# Designing an antibody Fv against clostridial pyruvate kinase

The target is pyruvate kinase from Clostridia, possibly a single domain of it: MKYTIDRISEIIVICEDENGDMVKVQASALPEGVREGDILTEADGTWTLELEETERRRQRIREKLRGLTE

The starting Fv has a heavy chain (HC) and a light chain (LC), each numbered sequentially: VH: QVQLVQSGAEVKETGESLNISCKVSGNSSTDNEISWVRQMPGNGLEWMGRIIINDSVTNYRPSFQGHVTISADKSTSTAYLQWRSLKASDTAMYYCAREPFDFRSKIFSLDGFDIWGQGTMVTVSS VL: EIVMTQSPLTLPVTPGAPASISCRSSQSLLLKERYNFLDWYLQKPGQSPQLLIYLGSNRASGVPDRFSGSGSGTDFTLKISRVEAEDVGVYYCMQNLGAYDFGQGTRLEIK

In silico complex, binder last:
């Protein structure tokens, strides 16, 4: 299920589910570096940041640019 | 149905160690977040920190970090609050309170602290 | 840390009269224009605290309907429509948007 982060504290993250309902999530269960507005996917207690795929995509673009300048 | 049963009152001297307990009884379908709340004589309630019993993840209010240790025993569903060296200012009533937690999803109930222990009075003489 | 400020600190009430307790937070507790992360607790003399109200206005199980919570954002009110002798004690608001911060308490007394 997908969630959007609405508020981050040290111990609790408040998220909105796909239906707009609020949930409180254990902060330590989330990937490092999450920010308000990030989209998470939960499956069987595993919380995955959708932006991780975007970061990998950015890194691939950076590597391609590096290869063009060499 | 779910109850939090705390260990008995303690009378101690400054510099002694202490470990007080909070046992969760009567529930296996949801896990528990156990918070410790201090009430100094004549004063209000103060959240100290919490533990998720099943994974032993702990969080402290910064003013209590390093002054107390919160721990748990998963096999007995018991949370602990421990001092290495008591101070006279540790004299207080200590409550445990739970917030329901689904260990599978890592989601907390929005219902607040719905169950409280009976309290443990700790008296520290200098 | 969110500072929670209650007023009055002591509230003497005649049995059967209404009572009103104010709680103000240093930050808004409202998310998505819908959810207020504010609880109310009662600690009767010699007893542990007990939950009365969660999410600003929802009564906990077993709490009589003479207790009601209202307000939004930074300003919250607990009302007791007709005070009974068993309502004596200290009332605390608590924010649970971040960690947990209690107000200083309001002592309700029978005069």
């Amino acid at each position: 299920m997908k969630y959007t982060i609405d508020r981050i504290s040290e111990i609790i993250v408040i998220c909105e589910d796909e239906n707009g309902d609020m949930v409180k999530v254990q902060a330590s269960a989330l990937p490092e570096g999450v920010r308000e507005g990030d989209i998470l996917t939960e499956a069987d207690g595993t919380w995955t940041l959708e932006l991780e795929e975007t970061e990998r995509r950015r890194q691939r673009i950076r590597e391609k640019l590096r290869g063009l300048t060499e | 149905q779910v109850q939090l049963v705390q260990s008995g009152a303690e009378v101690k001297e400054t510099g002694e160690s202490l470990n007080i307990s909070c046992k969760v009884s009567g529930n296996s379908s949801t896990d528990n977040e156990i918070s410790w709340v201090r009430q100094m004589p004549g004063n209000g309630l103060e959240w100290m920190g919490r533990i998720i019993i099943n994974d032993s993840v702990t969080n402290y209010r910064p003013s209590f970090q390093g002054h107390v240790t919160i721990s748990a025993d998963k096999s007995t569903s018991t949370a602990y609050l421990q001092w290495r060296s008591l101070k006279a200012s540790d004299t207080a009533m200590y409550y445990c309170a739970r917030e329901p937690f689904d260990f599978r999803s890592k989601i907390f109930s929005l219902d607040g602290f719905d169950i409280w222990g009976q309290g443990t009075m700790v008296t520290v003489s200098s | 840390e969110i500072v929670m400020t209650q007023s009055p600190l002591t509230l003497p009430v005649t049995p059967g009269a209404p009572a009103s307790i104010s709680c103000r937070s240093s930050q808004s507790l409202l998310l998505k224009e819908r959810y207020n992360f504010l609880d109310w607790y009662l600690q009767k003399p010699g007893q542990s605290p007990q939950l009365l109200i969660y999410l600003g206005s929802n009564r906990a199980s077993g709490v009589p309907d003479r207790f009601s919570g209202s307000g939004s954002g930074t300003d919250f009110t607990l009302k007791i429509s007709r005070v009974e002798a068993e309502d004596v004690g200290v009332y605390y608001c608590m924010q649970n948007l971040g960690a947990y911060d209690f107000g200083q308490g309001t002592r309700l007394e029978i005069k």

All structures here are computed, so every effect on binding is a prediction rather than a measurement.

## Step 1: LC L31V

Problem: LC L31, in CDR-L1, rests against target I14 and M22. What happens when it shortens to valine?

Solution: Predicted binding is essentially unchanged, and the parent sequence, the best design so far, stays. Valine keeps target I14 and trades M22 for D6, while LC N96 gains a hydrogen bond to target K24. These exchanges may balance.

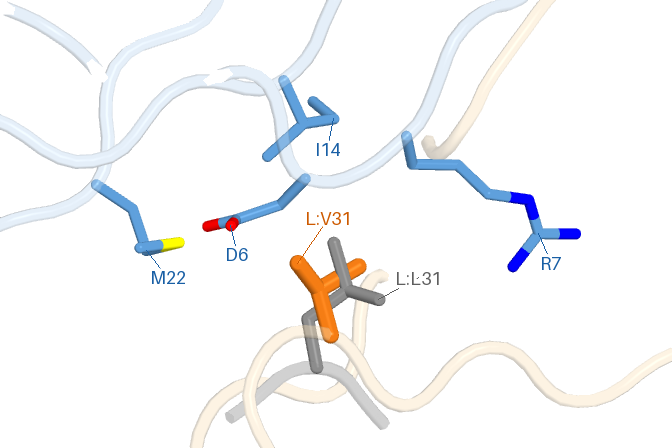
LC L31V, with the old side chain gray, the new one orange, and target D6, R7, I14 and M22 blue. Each close-up shows one of several predicted models, with close polar atoms joined by dashes; the text counts only contacts that most of the models share.

## Step 2: HC I52V

Problem: HC I52, in CDR-H2, only grazes target Q26. Does trimming it to valine matter?

Solution: The predicted effect is neutral, so isoleucine remains. Valine also just reaches target Q26, suggesting there is little packing to lose.

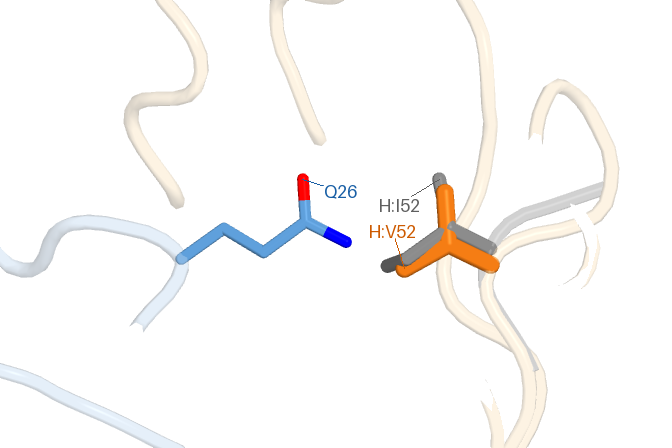
HC I52V beside target Q26.

## Step 3: HC S105T and LC Y35T/F37Y

Problem: In CDR-H3, the backbone of HC S105 hydrogen-bonds to target W47. In CDR-L1, LC Y35 touches target M22, and LC F37 touches target I14 and K24. How do two threonines and a tyrosine compare?

Solution: The variant is predicted to bind more tightly and becomes the parent sequence. HC T105 keeps the backbone bond and adds packing against target E42, plausibly through its extra methyl group. LC T35 retains target M22, and LC Y37 retains target I14.

Nearby, LC R34 gains a salt bridge to target E16 and a hydrogen bond to target G20. LC N96 bonds to target K24, while LC Q27 releases target R7. The added polar contacts may help, but no substitution can be credited alone.

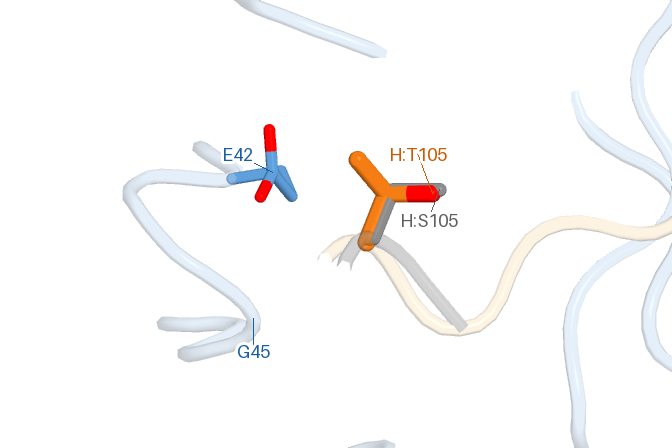
HC S105T with target E42 and G45.

## Step 4: HC N59M and LC R34Y/G98V

Problem: HC N59, in CDR-H2, lies against target I11. LC R34 engages target E16 and G20, and LC G98, in CDR-L3, skims target S9, I11 and I12. What do methionine, tyrosine and valine do here?

Solution: The predicted effect is strongly negative, and the parent sequence stands. The complex cannot be modelled reliably, so its contacts are unknown. Tyrosine cannot form arginine's salt bridge, and valine may crowd the space around glycine, but both explanations are conjecture.

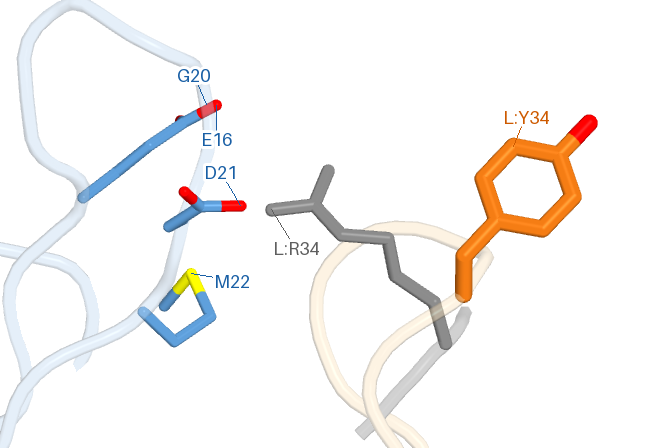
LC R34Y with target E16, G20, D21 and M22.

## Step 5: HC I107T and LC S28D/Y37N

Problem: HC I107, in CDR-H3, leans on target W47, and LC Y37 on target I14. LC S28, in CDR-L1, has no lasting partner. What follows when all become more polar?

Solution: The combination is expected to reduce affinity and is dropped. HC T107 touches target V23 and W47, and the LC D28 backbone bonds to target R7, but LC N37 loses steady contact. HC I52 and F101 leave target Q26, and HC R50 loses its bond to target I11. Lost packing may outweigh the gains.

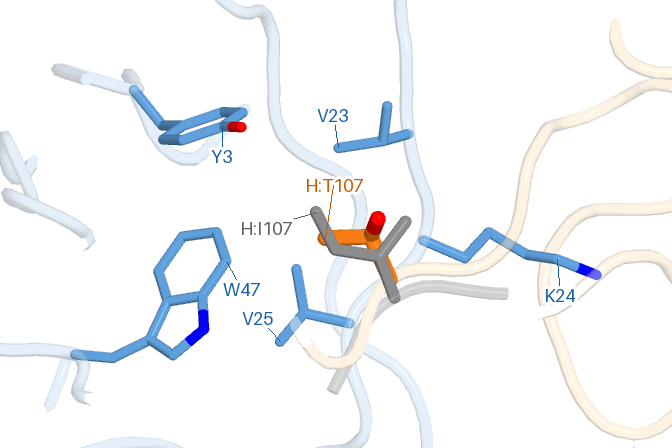
HC I107T with target Y3, V23, K24, V25 and W47.

## Step 6: LC R34K/G98Y

Problem: LC R34 pairs with target E16 and bonds to the target G20 backbone, while LC G98 brushes target S9, I11 and I12. How do lysine and tyrosine fare?

Solution: The pair underperforms badly in silico and is discarded. Lysine keeps the backbone bond but not the salt bridge, and tyrosine merely grazes target R7. HC W47 and R50 lose contacts with target I11, as does LC T35 with target M22. Bulk replacing glycine may displace the target, although, as in step 4, LC R34 changes too.

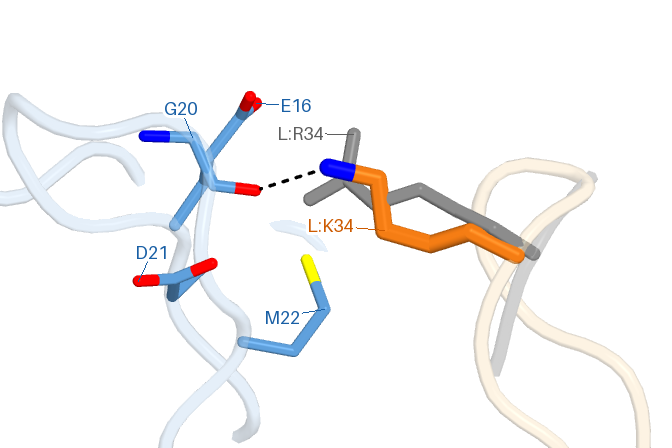
LC R34K with target E16, G20, D21 and M22.

## Step 7: LC N96S

Problem: LC N96, in CDR-L3, hydrogen-bonds to target K24. What does the shorter serine change?

Solution: Expected affinity holds level, and asparagine stays. Serine hardly reaches target I12 and K24, but HC D111 forms a salt bridge with that lysine, which may compensate.

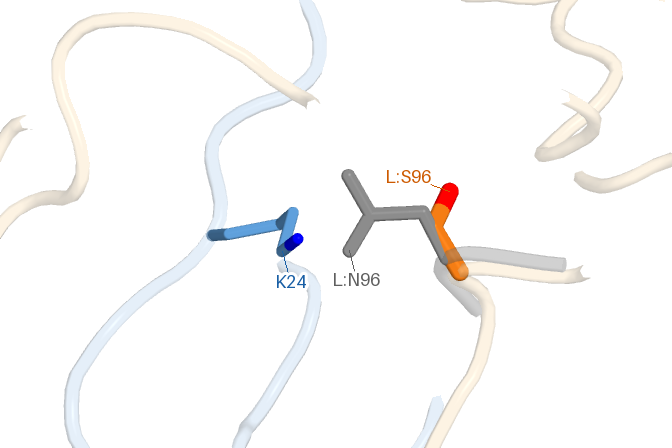
LC N96S near target K24.

## Step 8: LC L97M

Problem: LC L97, in CDR-L3, sits against target R7. How does a flexible methionine compare?

Solution: The two perform alike in silico, so leucine remains. Methionine also contacts target R7, probably offering a similar nonpolar surface.

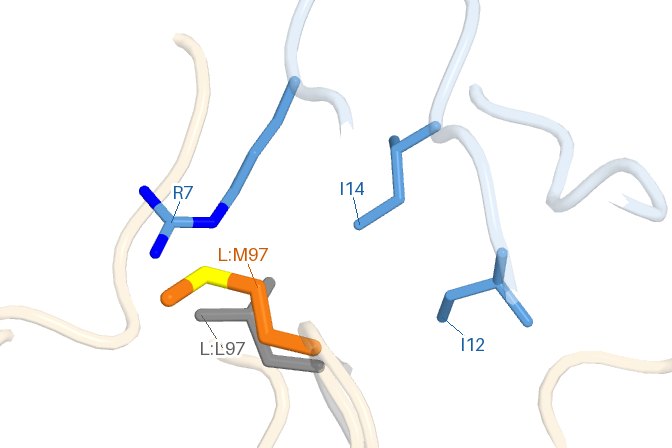
LC L97M with target R7, I12 and I14.

## Step 9: HC S56G and LC L31V

Problem: HC S56, in CDR-H2, makes no persistent target contact, and LC L31 now touches target R7 and I14. What comes of pairing glycine with valine?

Solution: Together they are predicted to stabilize the complex, and both enter the parent sequence. Valine keeps leucine's partners and adds target M22, which LC R34 also contacts. HC D111 gains a salt bridge to target K24. Since LC L31V alone is neutral in step 1, the benefit may reflect glycine's backbone freedom, valine's altered surroundings, or both.

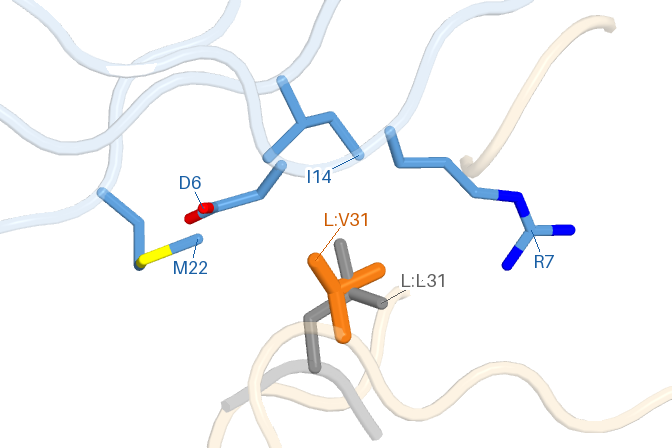
LC L31V with target D6, R7, I14 and M22.

## Step 10: HC I52F

Problem: HC I52 now rests on target Q26. What does an aromatic ring do in its place?

Solution: The substitution is expected to enhance affinity and is carried forward. Phenylalanine still meets target Q26, while HC I107 gains target V23 and the LC L97 backbone bonds to target S9. A broad ring may cover glutamine's flat amide better than isoleucine or valine can.

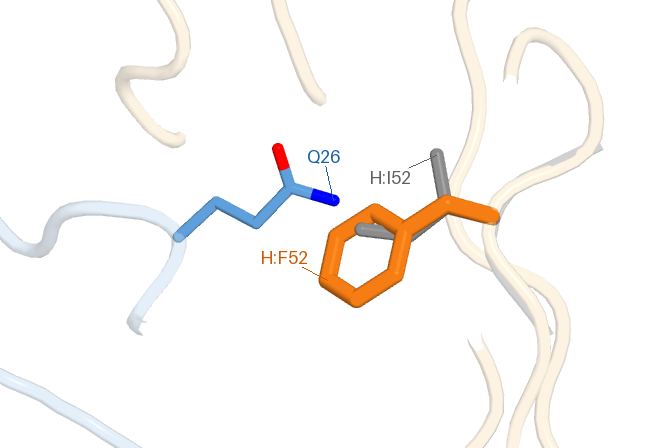
HC I52F beside target Q26.

## Step 11: LC L30T

Problem: LC L30, in CDR-L1, makes glancing contact with target R7. What if it becomes threonine?

Solution: Predicted binding scarcely moves, and leucine stays. Threonine is equally peripheral, which probably explains the tolerance. LC V31 shifts from target R7 to D6, LC A99 gains target I11, and LC N96 releases target K24.

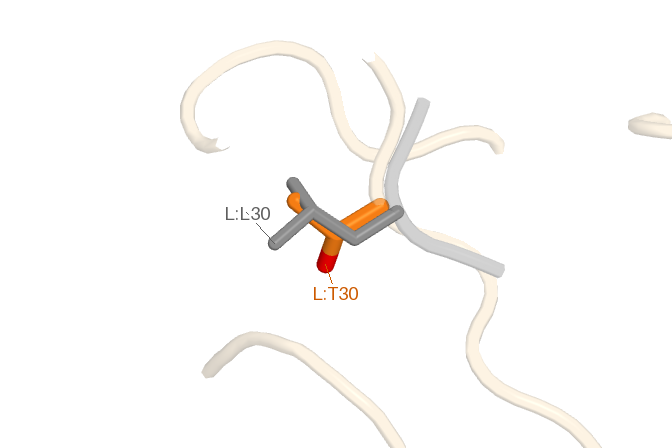
LC L30T, with no target residue near enough to draw.

## Step 12: HC T105E/I107R/F108Y

Problem: In CDR-H3, HC T105 contacts target E42 and W47, and HC I107 nestles among target Y3, V23 and W47. HC F108 lies along target K24 and V25, pairing backbones with the lysine. How do glutamate, arginine and tyrosine fit?

Solution: This variant is predicted to bind far more weakly and is rejected. The backbone bonds at these positions survive, and HC Y108 adds target I12. However, HC E105 leaves target E42, HC R107 keeps only target V23, and HC K106 loses target W47. Repulsion between glutamates and a charge in a hydrophobic patch are plausible causes, neither tested alone.

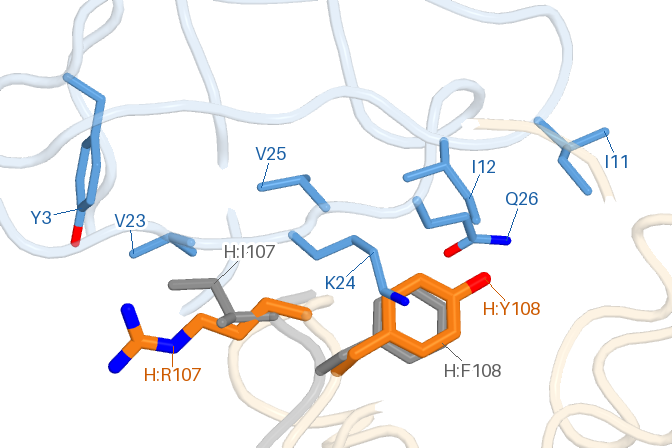
HC I107R/F108Y with target Y3, I12, V23, K24 and V25.

## Step 13: LC R34L/T35L/N96W

Problem: LC R34 now bonds to the target G20 backbone and, like LC T35, touches target M22. LC N96 bonds to target K24. What happens when all turn hydrophobic?

Solution: The predicted effect is about neutral, leaving the parent sequence intact. LC L34 disengages, LC L35 keeps target M22, and LC W96 lies against target K24. That lysine loses its salt bridge to HC D111 and sits near the positive HC R50. New packing, including HC F108 on target Q26, may offset the poorer electrostatics.

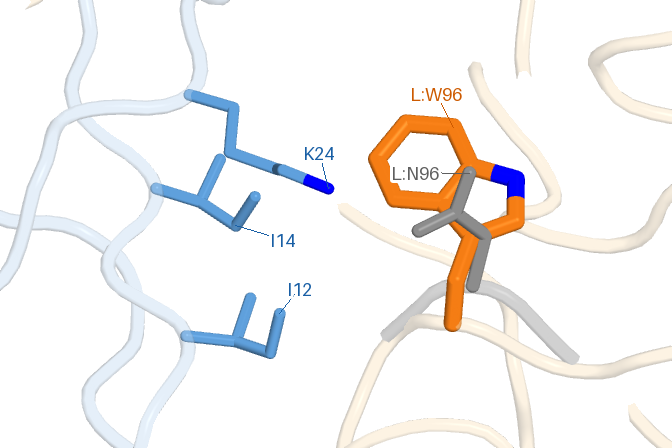
LC N96W with target I12, I14 and K24.

## Step 14: LC Y37K

Problem: LC Y37 covers target I14 and K24. What does lysine do there?

Solution: It roughly ties in silico, and tyrosine is retained. Lysine turns to target M22, touching it and bonding to its backbone. HC W47 and R50 lose target I11, with HC R50 moving onto target I12. Lysine's length may let it find replacement contacts that asparagine cannot reach in step 5.

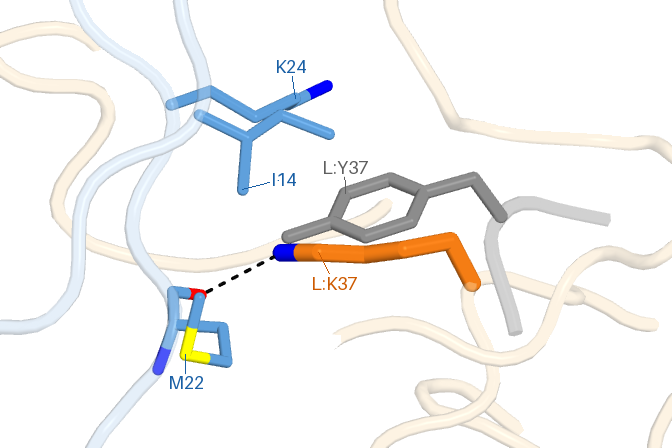
LC Y37K with target I14, M22 and K24.

## Step 15: HC F101D

Problem: HC F101, in CDR-H3, presses against target Q26. How does aspartate serve this polar partner?

Solution: It is predicted to destabilize the complex greatly, so phenylalanine stays. Aspartate hydrogen-bonds to target Q26, but HC D55 loses its own bond there, and HC W47 and R50 lose contacts with target I11. The new bond probably cannot repay removing the ring and stripping water from a charge.

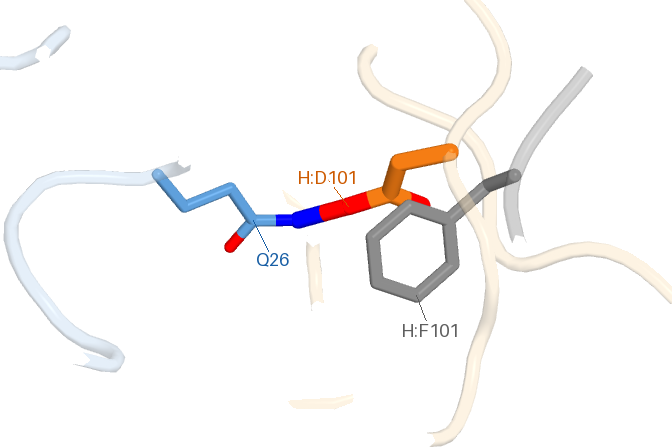
HC F101D beside target Q26.

## Step 16: LC N96F

Problem: LC N96 hydrogen-bonds to target K24. What follows from placing phenylalanine there?

Solution: No clear change in affinity is expected, and asparagine remains. The ring only skims target I12 and K24. That lysine loses HC D111 and LC Y37 but gains a bond from LC Y100, suggesting again that it can exchange partners.

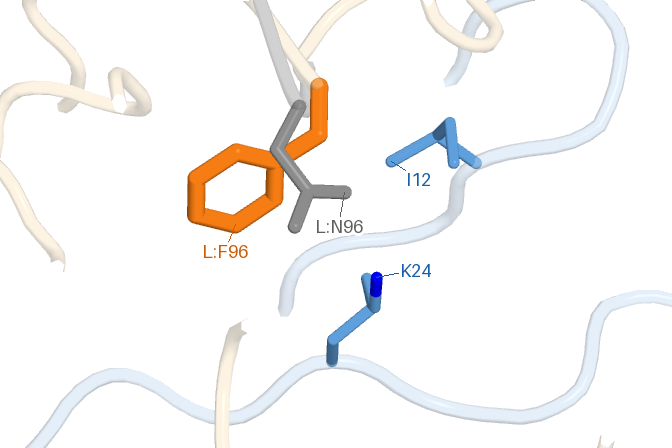
LC N96F with target I12 and K24.

## Step 17: HC E99D and LC V31T/L97Y

Problem: HC E99, in CDR-H3, forms a salt bridge with target K24. LC V31 touches target R7, I14 and M22, and LC L97 contacts target R7 and S9. What do aspartate, threonine and tyrosine bring?

Solution: Modelled binding is about equal, and the parent sequence is kept. HC D99 loses the bridge, probably for lack of reach. LC T31 trades its packing for a hydrogen bond to target D6, while LC Y97 touches target R7 and I14 and bonds to the arginine through its backbone. Gains and losses seem to cancel.

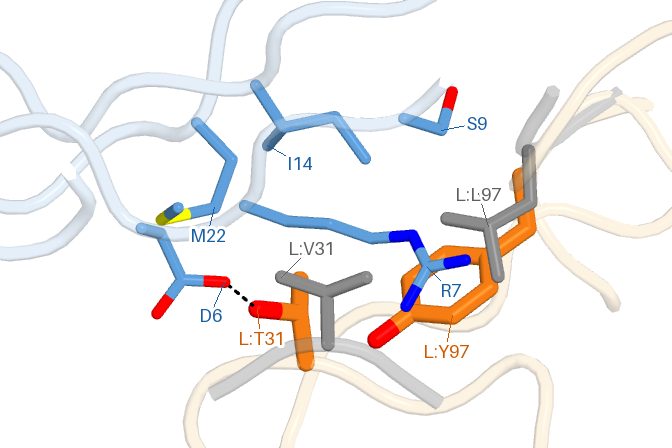
LC V31T/L97Y with target D6, R7, S9, I14 and M22.

## The resulting design

The best design comes from step 10 and carries HC I52F/S56G/S105T and LC L31V/Y35T/F37Y. It is predicted to bind far more tightly than the starting Fv.

Its sequence is: VH: QVQLVQSGAEVKETGESLNISCKVSGNSSTDNEISWVRQMPGNGLEWMGRIFINDGVTNYRPSFQGHVTISADKSTSTAYLQWRSLKASDTAMYYCAREPFDFRTKIFSLDGFDIWGQGTMVTVSS VL: EIVMTQSPLTLPVTPGAPASISCRSSQSLLVKERTNYLDWYLQKPGQSPQLLIYLGSNRASGVPDRFSGSGSGTDFTLKISRVEAEDVGVYYCMQNLGAYDFGQGTRLEIK

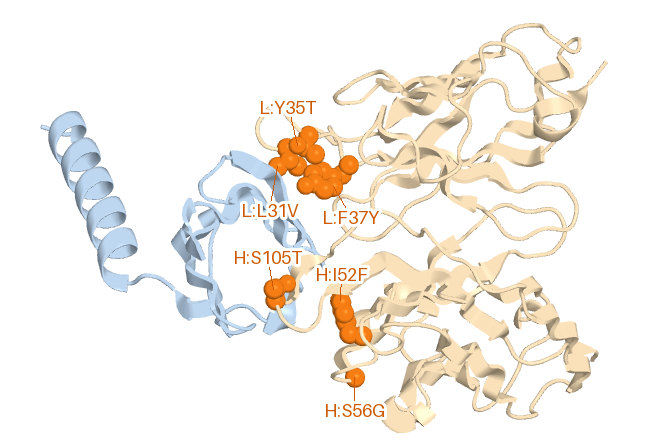
The final complex, with the target pale blue, the binder pale orange, and side chains that differ from the start as orange spheres.

## What this target wants from a binder

The predictions favor aromatic rings at HC 52 and 101 around target Q26, each supported by a single substitution. They also favor a CDR-H3 whose backbone, from HC 104 to 108, bonds to target K24, Q26, G45 and W47. Within it, an uncharged threonine at HC 105 appears to suit target E42, and a hydrophobic isoleucine at HC 107 appears to suit target Y3, V23 and W47.

Around target I14 and M22, the favored design has compact side chains at LC 31 and 35 and tyrosine at LC 37, though alternatives tie. Target K24 meets acidic HC E99 and D111, yet its partners seem exchangeable, and LC 96 accepts small or aromatic residues. HC W47, R50 and N59 hold target I11. Losing contacts there accompanies several predicted setbacks, but also a neutral result.

The predictions argue most directly against aspartate at HC 101. With less certainty, because those substitutions come in groups, they also disfavor charges at HC 105 and 107 and bulky replacements for LC G98.